A nanobody against a TlpA family protein disulfide reductase

The starting design is a 118-residue nanobody that lies against a TlpA family protein disulfide reductase from Saprospirales, using mainly CDR2 and the neighbouring framework. Every structure and outcome here is a model's prediction, and none is a laboratory measurement.

Target sequence: MLYRLILSCFLVCFFLNADAKATSCTITVDSIPTFHHFDDMEFAFSLDNDTTYVINFWATWCKPCVEELPFFEKAYRAFENQPVKFIMVSLDFKKQIQSKLIPFLEKRPDMPETWVLLDQDGNSWIPKVDEVWDGAIPVTLFYKGDKRVFVGESFDDYEQLQSIIQSFF

Starting nanobody: QVQLVESGGGLVQAGGSLRLSCAASGSTISSYLIGWYRQAPGKQRDFLAVIIRDGQTIYADSVKGRFTISRDNAKNTAYLQMNSLKVEDTAVYYCAAHKPGNSPLVYWGQGTQVTVSS

Modelled complex:
């Protein structure tokens, strides 16, 4: 049985309650890092260490984005003991976070860490990610120190994603 | 433009706590993202935590739940509360101010040594 995932939620909820109080391994809006300006997120795009960063831009309304997510979920598990950090940046609109994004994430326990970017000034921030990016999603930036690879399209399979990550080792 | 001075480092036993301070001068810290980093001997500088301009906090997985970043705008000071310290937390700790904008810059403090003994 899978009591261990339930147990960590149960411990947070405290034992003495009686009732419908707190059920709450649910994801809340406040639990998702949310950036109104790309400049507040930008620190994560130039960290200088031995970690390979995998930064994907997506949205729940983007069909090719959603279709490739299983590859990222598989990679997240496969690389969990190696210096690889995944950040899945959602471009869902603010009013869709509660109604669309949170229910979507609750169904996907293997989804890597998700951030929300609400910066509507795409002409300003999109070139800061990569000069060739025109704003279409999905895209994925891979970097480690000064080495970087930008992929402006969805992946065809897990092995394509895996191969790029492994090229940073 | 902004100058940062860390303090509060020292020797502490494993399981103990320390609070680091990052006092800023020359500019107000609320205009910056304030981050904490550490560097152990022979290793690269490691990201720990950041507090962004609207007060949201982001933590590295290795310290989530044990460390808390905060700031006091009236004192122009950021803090790192470190609980449940482990020998592996031994490092020089740095605060950094990330200036947002089209020409982003990072300003570093001098560092403060934290040594966790078993």
């Amino acid at each position: 049985m899978l009591y261990r995932l339930i147990l960590s939620c149960f411990l947070v909820c405290f034992f003495l309650n009686a009732d419908a109080k707190a059920t709450s391994c649910t994801i809340t809006v406040d639990s998702i890092p949310t950036f109104h300006h790309f400049d507040d997120m930008e620190f994560a795009f130039s960290l200088d260490n031995d970690t390979t960063y995998v930064i994907n831009f997506w949205a729940t309304w983007c069909k090719p984005c959603v279709e490739e997510l299983p590859f990222f979920e598989k990679a997240y598990r496969a690389f969990e003991n190696q210096p690889v950090k995944f950040i899945m940046v959602s471009l869902d609109f603010k009013k869709q976070i509660q109604s669309k994004l949170i229910p979507f994430l609750e169904k996907r326990p293997d989804m890597p860490e998700t951030w929300v970017l609400l910066d509507q000034d795409g002409n300003s921030w999109i070139p800061k990610v990569d000069e060739v990016w025109d704003g279409a999603i999905p895209v994925t930036l891979f970097y480690k120190g000064d080495k970087r690879v930008f992929v402006g399209e969805s992946f065809d399979d897990y092995e394509q994603l895996q191969s790029i990550i492994q090229s940073f080792f | 433009q902004v100058q940062l001075v860390e303090s509060g480092g020292g020797l502490v036993q494993a399981g103990g706590s320390l609070r680091l301070s990052c006092a800023a001068s020359g500019s107000t810290i609320s205009s910056y993202l304030i981050g904490w980093y550490r560097q152990a001997p022979g290793k690269q500088r490691d990201f720990l935590a950041v507090i962004i301009r609207d007060g949201q906090t982001i933590y590295a997985d290795s310290v989530k739940g044990r460390f808390t970043i905060s700031r006091d705008n009236a004192k122009n000071t950021a803090y790192l509360q470190m609980n449940s310290l482990k020998v592996e937390d031994t490092a020089v700790y740095y605060c950094a101010a990330h200036k947002p904008g089209n020409s982003p810059l990072v300003y570093w403090g001098q560092g403060t040594q934290v040594t966790v003994s078993s």

Numbering runs sequentially along each chain, with no antibody scheme. The binder's Phe47, Val50, Ile52 and Ile58 cover a hydrophobic patch formed by the target's Pro33 and Phe35, in a loop, and Phe43, in a helix. On that helix, target Asp40 touches binder Leu33 and forms a salt bridge with Arg53, while target Asp39 meets Pro100 and Gly101 of CDR3. Binder Gln44 and Gln56 hydrogen-bond to the target backbone, and binder Asp61 pairs with target Lys85. Each round edits the best design so far, the template.

Round 1 tries Ile52Val in CDR2, and the modelled interface deteriorates. Isoleucine rests against the target's Phe35 and Asp40, whereas valine, one carbon shorter, only grazes them. That extra reach probably helps fill the edge of the patch.

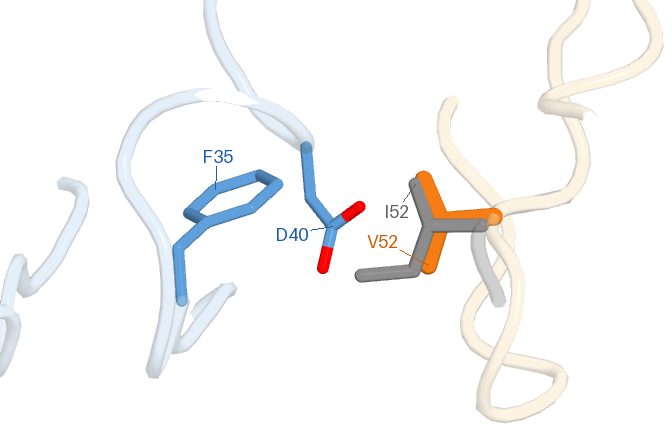
Ile52Val beside target Phe35 and Asp40, with the old side chain gray, the new one orange and target residues blue. These views use one predicted model apiece and draw its polar contacts as dashes; the discussion ignores those that don't recur across predictions.

Ile58Lys, in round 2, is predicted to be strongly deleterious. This CDR2 isoleucine sits among the target's Pro33, Phe35 and Phe43, and with lysine the model cannot place the binder reliably. Burying a charge against those rings would be costly, which may be the reason.

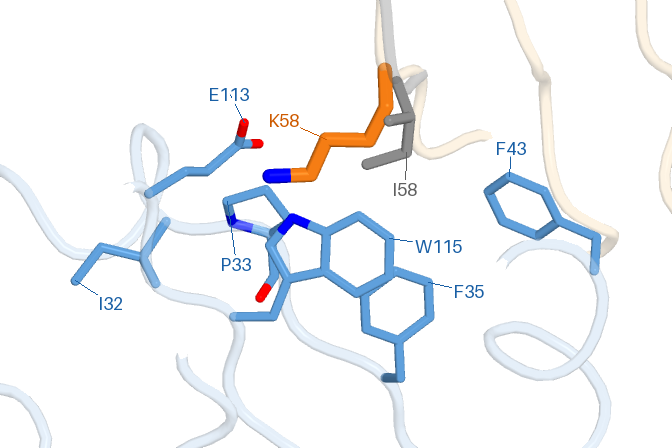
Ile58Lys, superposed on the template's pose, near target Pro33, Phe35 and Phe43.

Round 3 combines Thr28Ser and Ile34Met in CDR1 with Leu105Asp in CDR3, and the modelled interface improves greatly. None of these positions touches the target consistently before or after, so contacts do not explain the gain. An effect on the binder's own loops is possible, but no single edit can be credited. All three enter the template.

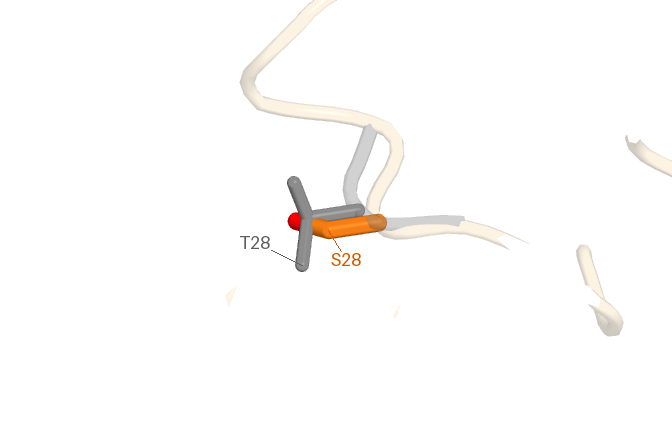
Thr28Ser, with no target residue near enough to draw.

With Thr57Pro in round 4, the modelled interface deteriorates sharply. This CDR2 threonine has no stable target contact, yet the variant lacks a dependable binding pose. Proline restricts the backbone between the contacting Gln56 and Ile58, though the contacts alone leave the result unexplained.

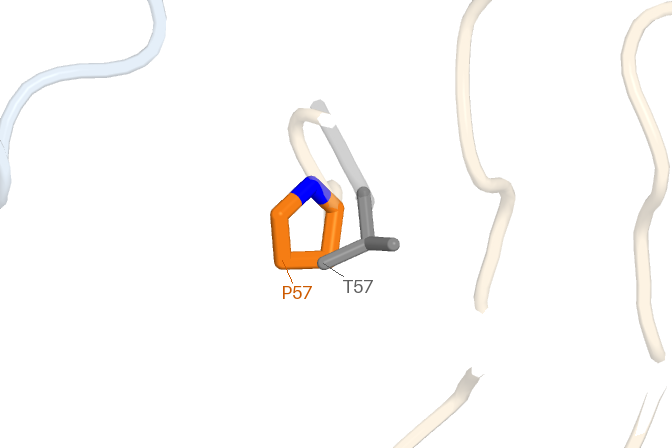
Thr57Pro, with no target residue within drawing range.

Round 5 brings Gly101His to CDR3, an edit predicted to be highly deleterious. The glycine backbone hydrogen-bonds to target Asp39, which histidine merely brushes. Elsewhere, binder Ile58 gains target Trp115, binder Gln56 loses its packing with target Pro33, and binder Lys64 approaches the like charge of target Lys85. A side chain here may keep the loop from approaching the helix closely.

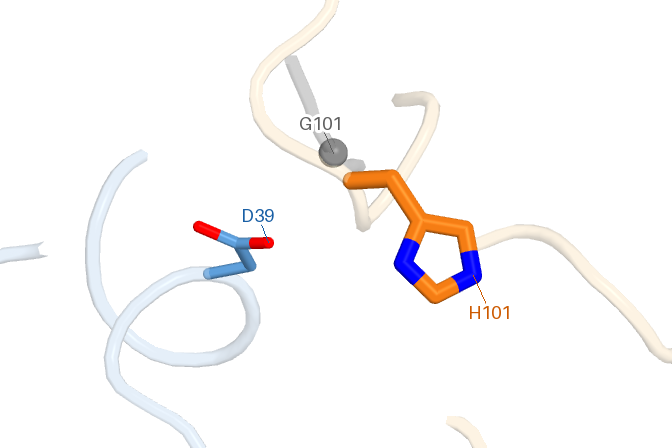
Gly101His next to target Asp39.

Arg53Gly, Ile58Val and Pro100Ser come together in round 6, and the modelled interface deteriorates severely. The edits remove the salt bridge to target Asp40, shorten the side chain on the hydrophobic patch and replace a proline that by now only skims target Asp39. No convincing pose emerges, and the blame cannot be apportioned.

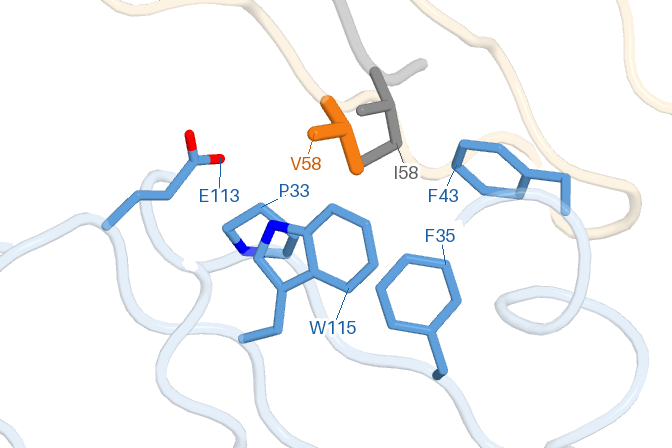
Ile58Val among target Pro33, Phe35, Phe43, Glu113 and Trp115.

In round 7, Ile58Gln is predicted to be strongly deleterious. The packing against target Pro33, Phe35 and Phe43 gives way to an uncertain placement of the binder. Glutamine is uncharged, so charge alone cannot explain the sensitivity here; a polar amide seems to suit these rings poorly too.

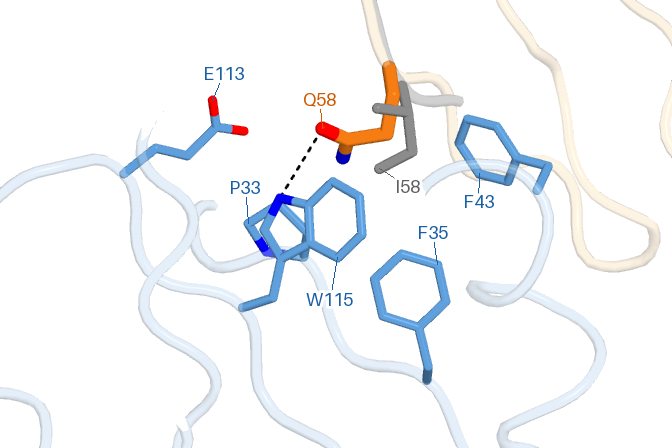
Ile58Gln near target Pro33, Phe35, Phe43 and Trp115.

Round 8 pairs Asp54Thr with Ile58Trp, both in CDR2, and the modelled interface deteriorates substantially. Position 54 loses a faint contact with target His36. Tryptophan keeps target Phe43 but leaves Pro33 and Phe35 for Lys85, Ile87, Trp115 and Glu113, hydrogen-bonding to the last. The large ring may not fit where isoleucine does, although its effect is not separated from that of Asp54Thr.

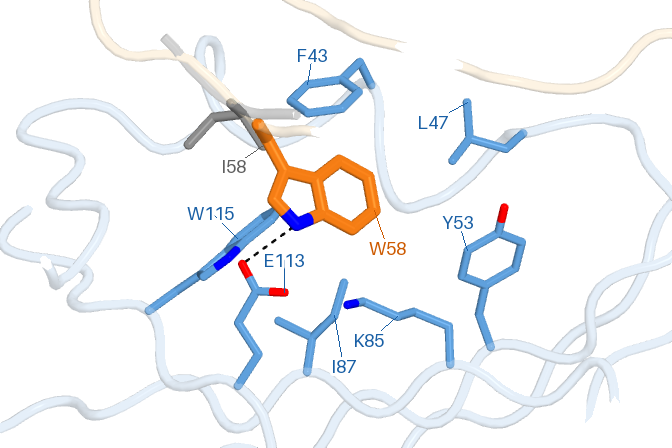
Ile58Trp with target Phe43, Lys85, Ile87, Glu113 and Trp115.

Round 9 makes the edit Ile58Leu, and the modelled interface deteriorates markedly. Leucine retains target Pro33, Phe35 and Phe43 and adds Trp115, so the contacts offer no explanation. Since the two side chains are isomers, I infer that shape matters as well as hydrophobicity, perhaps through isoleucine's branch next to the backbone.

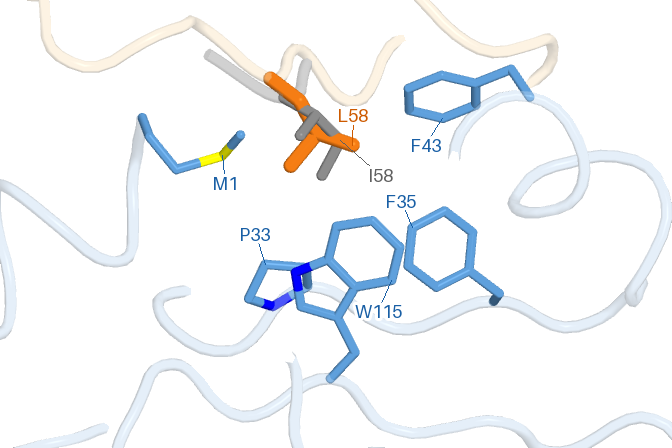
Ile58Leu against target Pro33, Phe35, Phe43 and Trp115.

The pairing of Gln56Asn and Gly101Asp in round 10 is predicted to be very deleterious. In the template, Gln56 lies against target Pro33 and hydrogen-bonds to the backbone of Thr34, while Gly101 bonds to target Asp39. The variant has no trustworthy pose. Asparagine may fall short of the loop, and the new aspartate would face another acid; either could contribute.

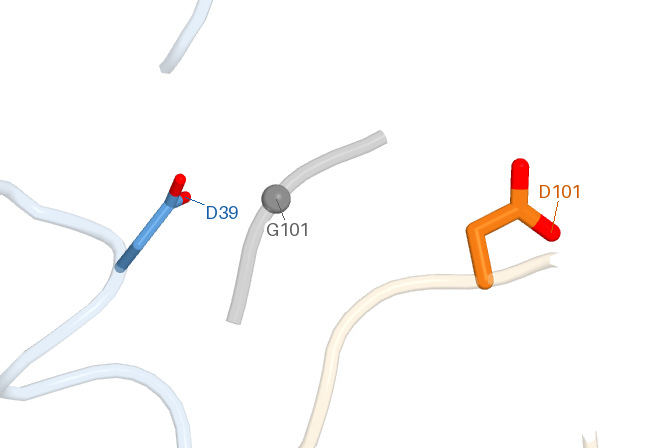
Gly101Asp, superposed on the template's pose, beside target Asp39.

Round 11 joins Ile58Val to Gly101Arg, and the modelled interface deteriorates steeply, leaving the binder's position unresolved. Arginine might seem a natural partner for target Asp39, but the existing bond comes from the glycine backbone, and bulk could disturb it. Valine also offers less surface to the hydrophobic patch, so neither edit can be singled out.

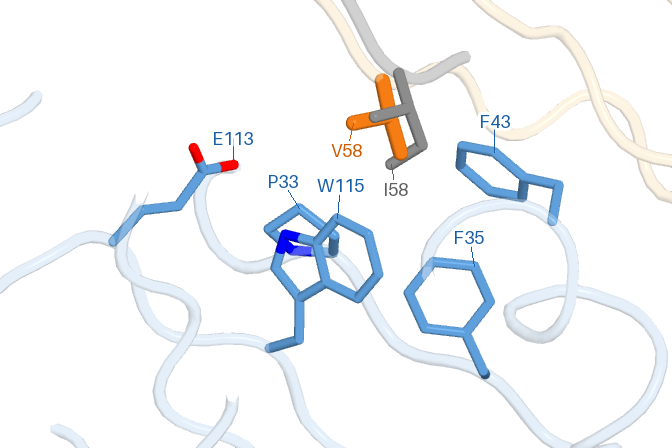
Ile58Val facing target Pro33, Phe35 and Phe43.

Arg53Phe, the edit in round 12, is predicted to be severely deleterious. Phenylalanine cannot replace the salt bridge to target Asp40, and the model no longer settles on a pose. This lone edit suggests that the acidic end of the helix needs a positively charged partner.

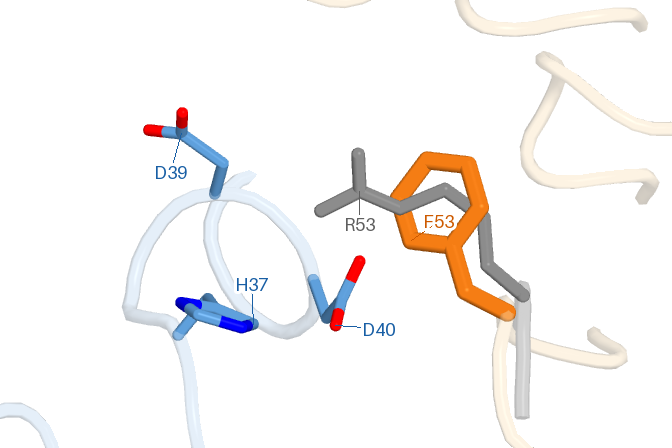
Arg53Phe, superposed on the template's pose, near target His37, Asp39 and Asp40.

Round 13 introduces Ser103Ala and Pro104Arg in CDR3, and the modelled interface improves. Serine has no regular contact, but alanine nestles against Glu42 on the target helix. Position 104 has no persistent contact as either residue. Binder Ile58 also gains target Trp115, while binder Gln56 loses target Pro33. Replacing proline may let the loop settle differently, or arginine may suit the acidic surface from a distance. The edits are not tested apart, and both are carried forward.

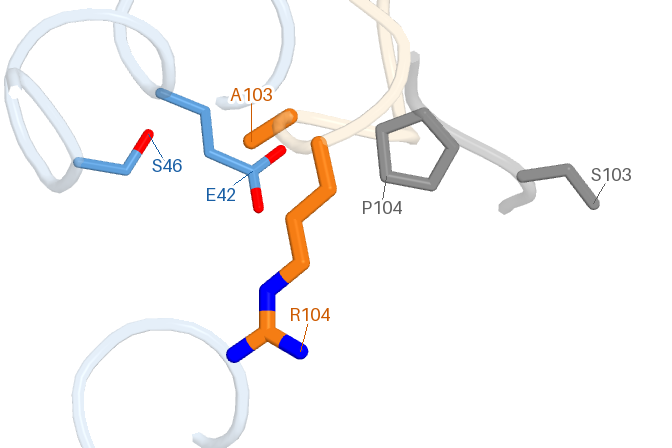
Ser103Ala and Pro104Arg near target Glu42 and Ser46, with the old binder superposed on the new pose.

In round 14, Arg53Lys, Ile58Asp and Pro100Ile together are predicted to be strongly deleterious, and no credible pose remains. Lysine preserves the charge opposite target Asp40, though with different geometry, and position 100 gives up only a marginal contact with target Asp39. A carboxylate amid the target's Pro33, Phe35, Phe43 and Trp115 is my main suspect, but it is not isolated.

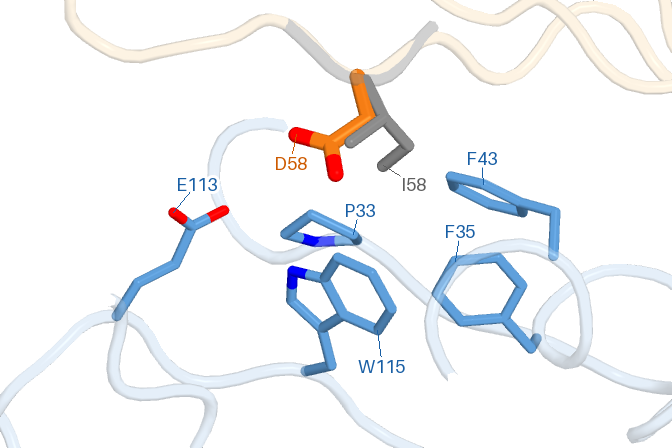
Ile58Asp, superposed on the template's pose, among target Pro33, Phe35, Phe43 and Trp115.

Round 15 returns to Thr57Pro, and the modelled interface improves. Neither residue has a lasting target contact, but binder Gln56 regains target Pro33, while binder Gln44 stops packing against target Asp50. The background differs from round 4 only by Ala103 and Arg104, so proline's effect appears to depend on context, in a way the contacts do not explain. Pro57 joins the template.

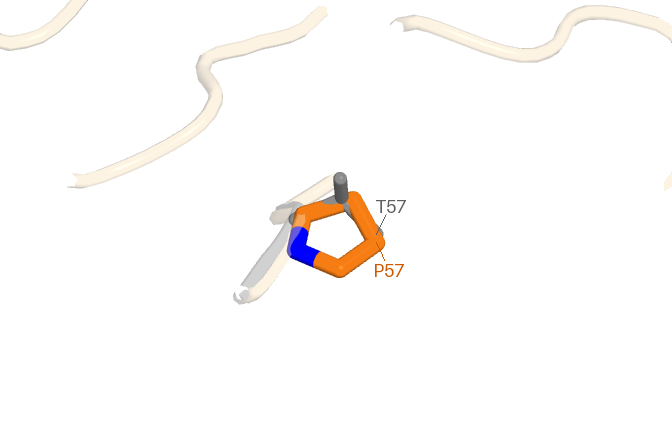
Thr57Pro, with no target residue close enough to show.

Ile52Lys follows in round 16 and is predicted to be highly deleterious. Lysine keeps target Phe35 and hydrogen-bonds to the backbone of Thr34, but loses the packing against Asp40. Binder Gln56 gains a bond to the backbone of target Ile32, and binder Gln44 packs against target Asp50 again. These additions apparently do not make up for isoleucine's snug, nonpolar fit, consistent with the valine result.

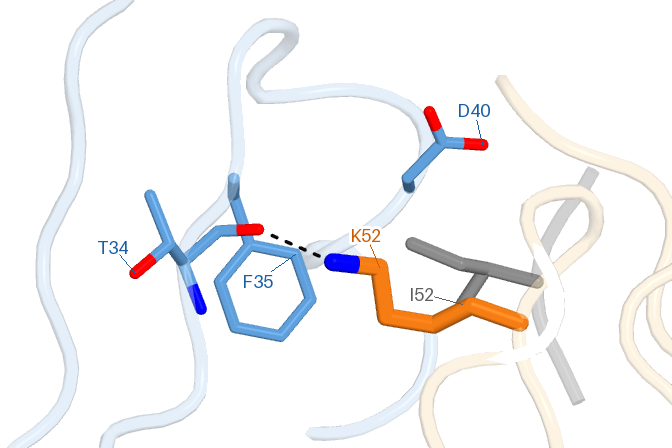
Ile52Lys beside target Thr34, Phe35 and Asp40.

Round 17 combines Ser28Thr, Pro57Thr and Lys99Ser, and the modelled interface deteriorates. The first two restore starting residues, and the third removes a positive charge from CDR3. None engages the target consistently before or after. Losing Pro57 would fit round 15, but the cause remains open.

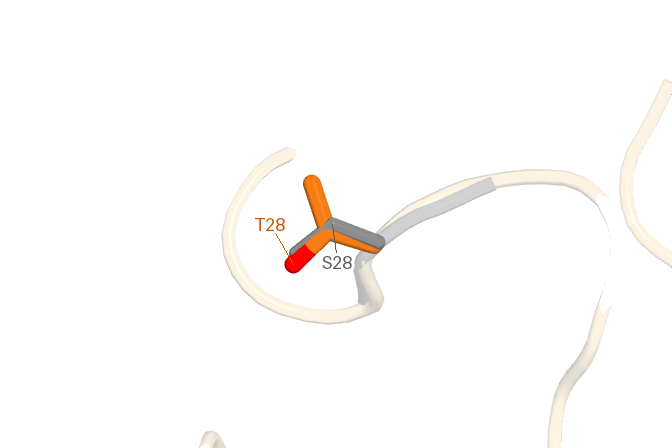
Ser28Thr, with no target residue near enough to appear.

The best design overall is the template from round 15, carrying Thr28Ser, Ile34Met, Thr57Pro, Ser103Ala, Pro104Arg and Leu105Asp. Its modelled interface is confidently predicted and greatly improved over the start, although Ala103 is the only edited residue in steady contact with the target.

Final nanobody: QVQLVESGGGLVQAGGSLRLSCAASGSSISSYLMGWYRQAPGKQRDFLAVIIRDGQPIYADSVKGRFTISRDNAKNTAYLQMNSLKVEDTAVYYCAAHKPGNARDVYWGQGTQVTVSS

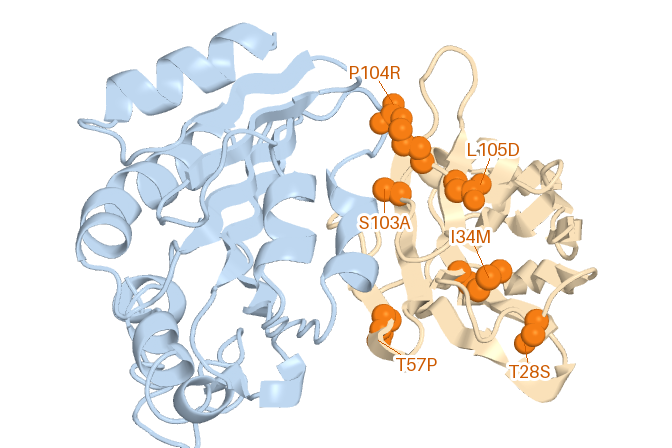
The final complex, with the target pale blue, the binder pale orange and side chains that differ from the start as orange spheres.

For this target, the predictions favor a closely fitted hydrophobic centre: binder Ile58 against target Pro33, Phe35, Phe43 and Trp115, and binder Ile52 against target Phe35 and Asp40. The binder's Leu33, Tyr37, Phe47 and Val50, never varied, extend this cover over the target's Phe43 and Leu47. At the rim, the favored binder keeps Arg53 opposite target Asp40, Gln44 and Gln56 bonded to the target backbone, and Asp61 and Lys64 paired with target Lys85 and Glu113, respectively. In CDR3 it has a small Ala103 against target Glu42 and keeps Gly101, although the glycine's bond to target Asp39 is not evident in the final model.

The predictions argue against polar, charged or differently shaped side chains at binder positions 52 and 58, against losing Arg53, and against adding bulk at 101. They favor keeping that core and exploring the loop positions around it, judging each edit in the template that will carry it.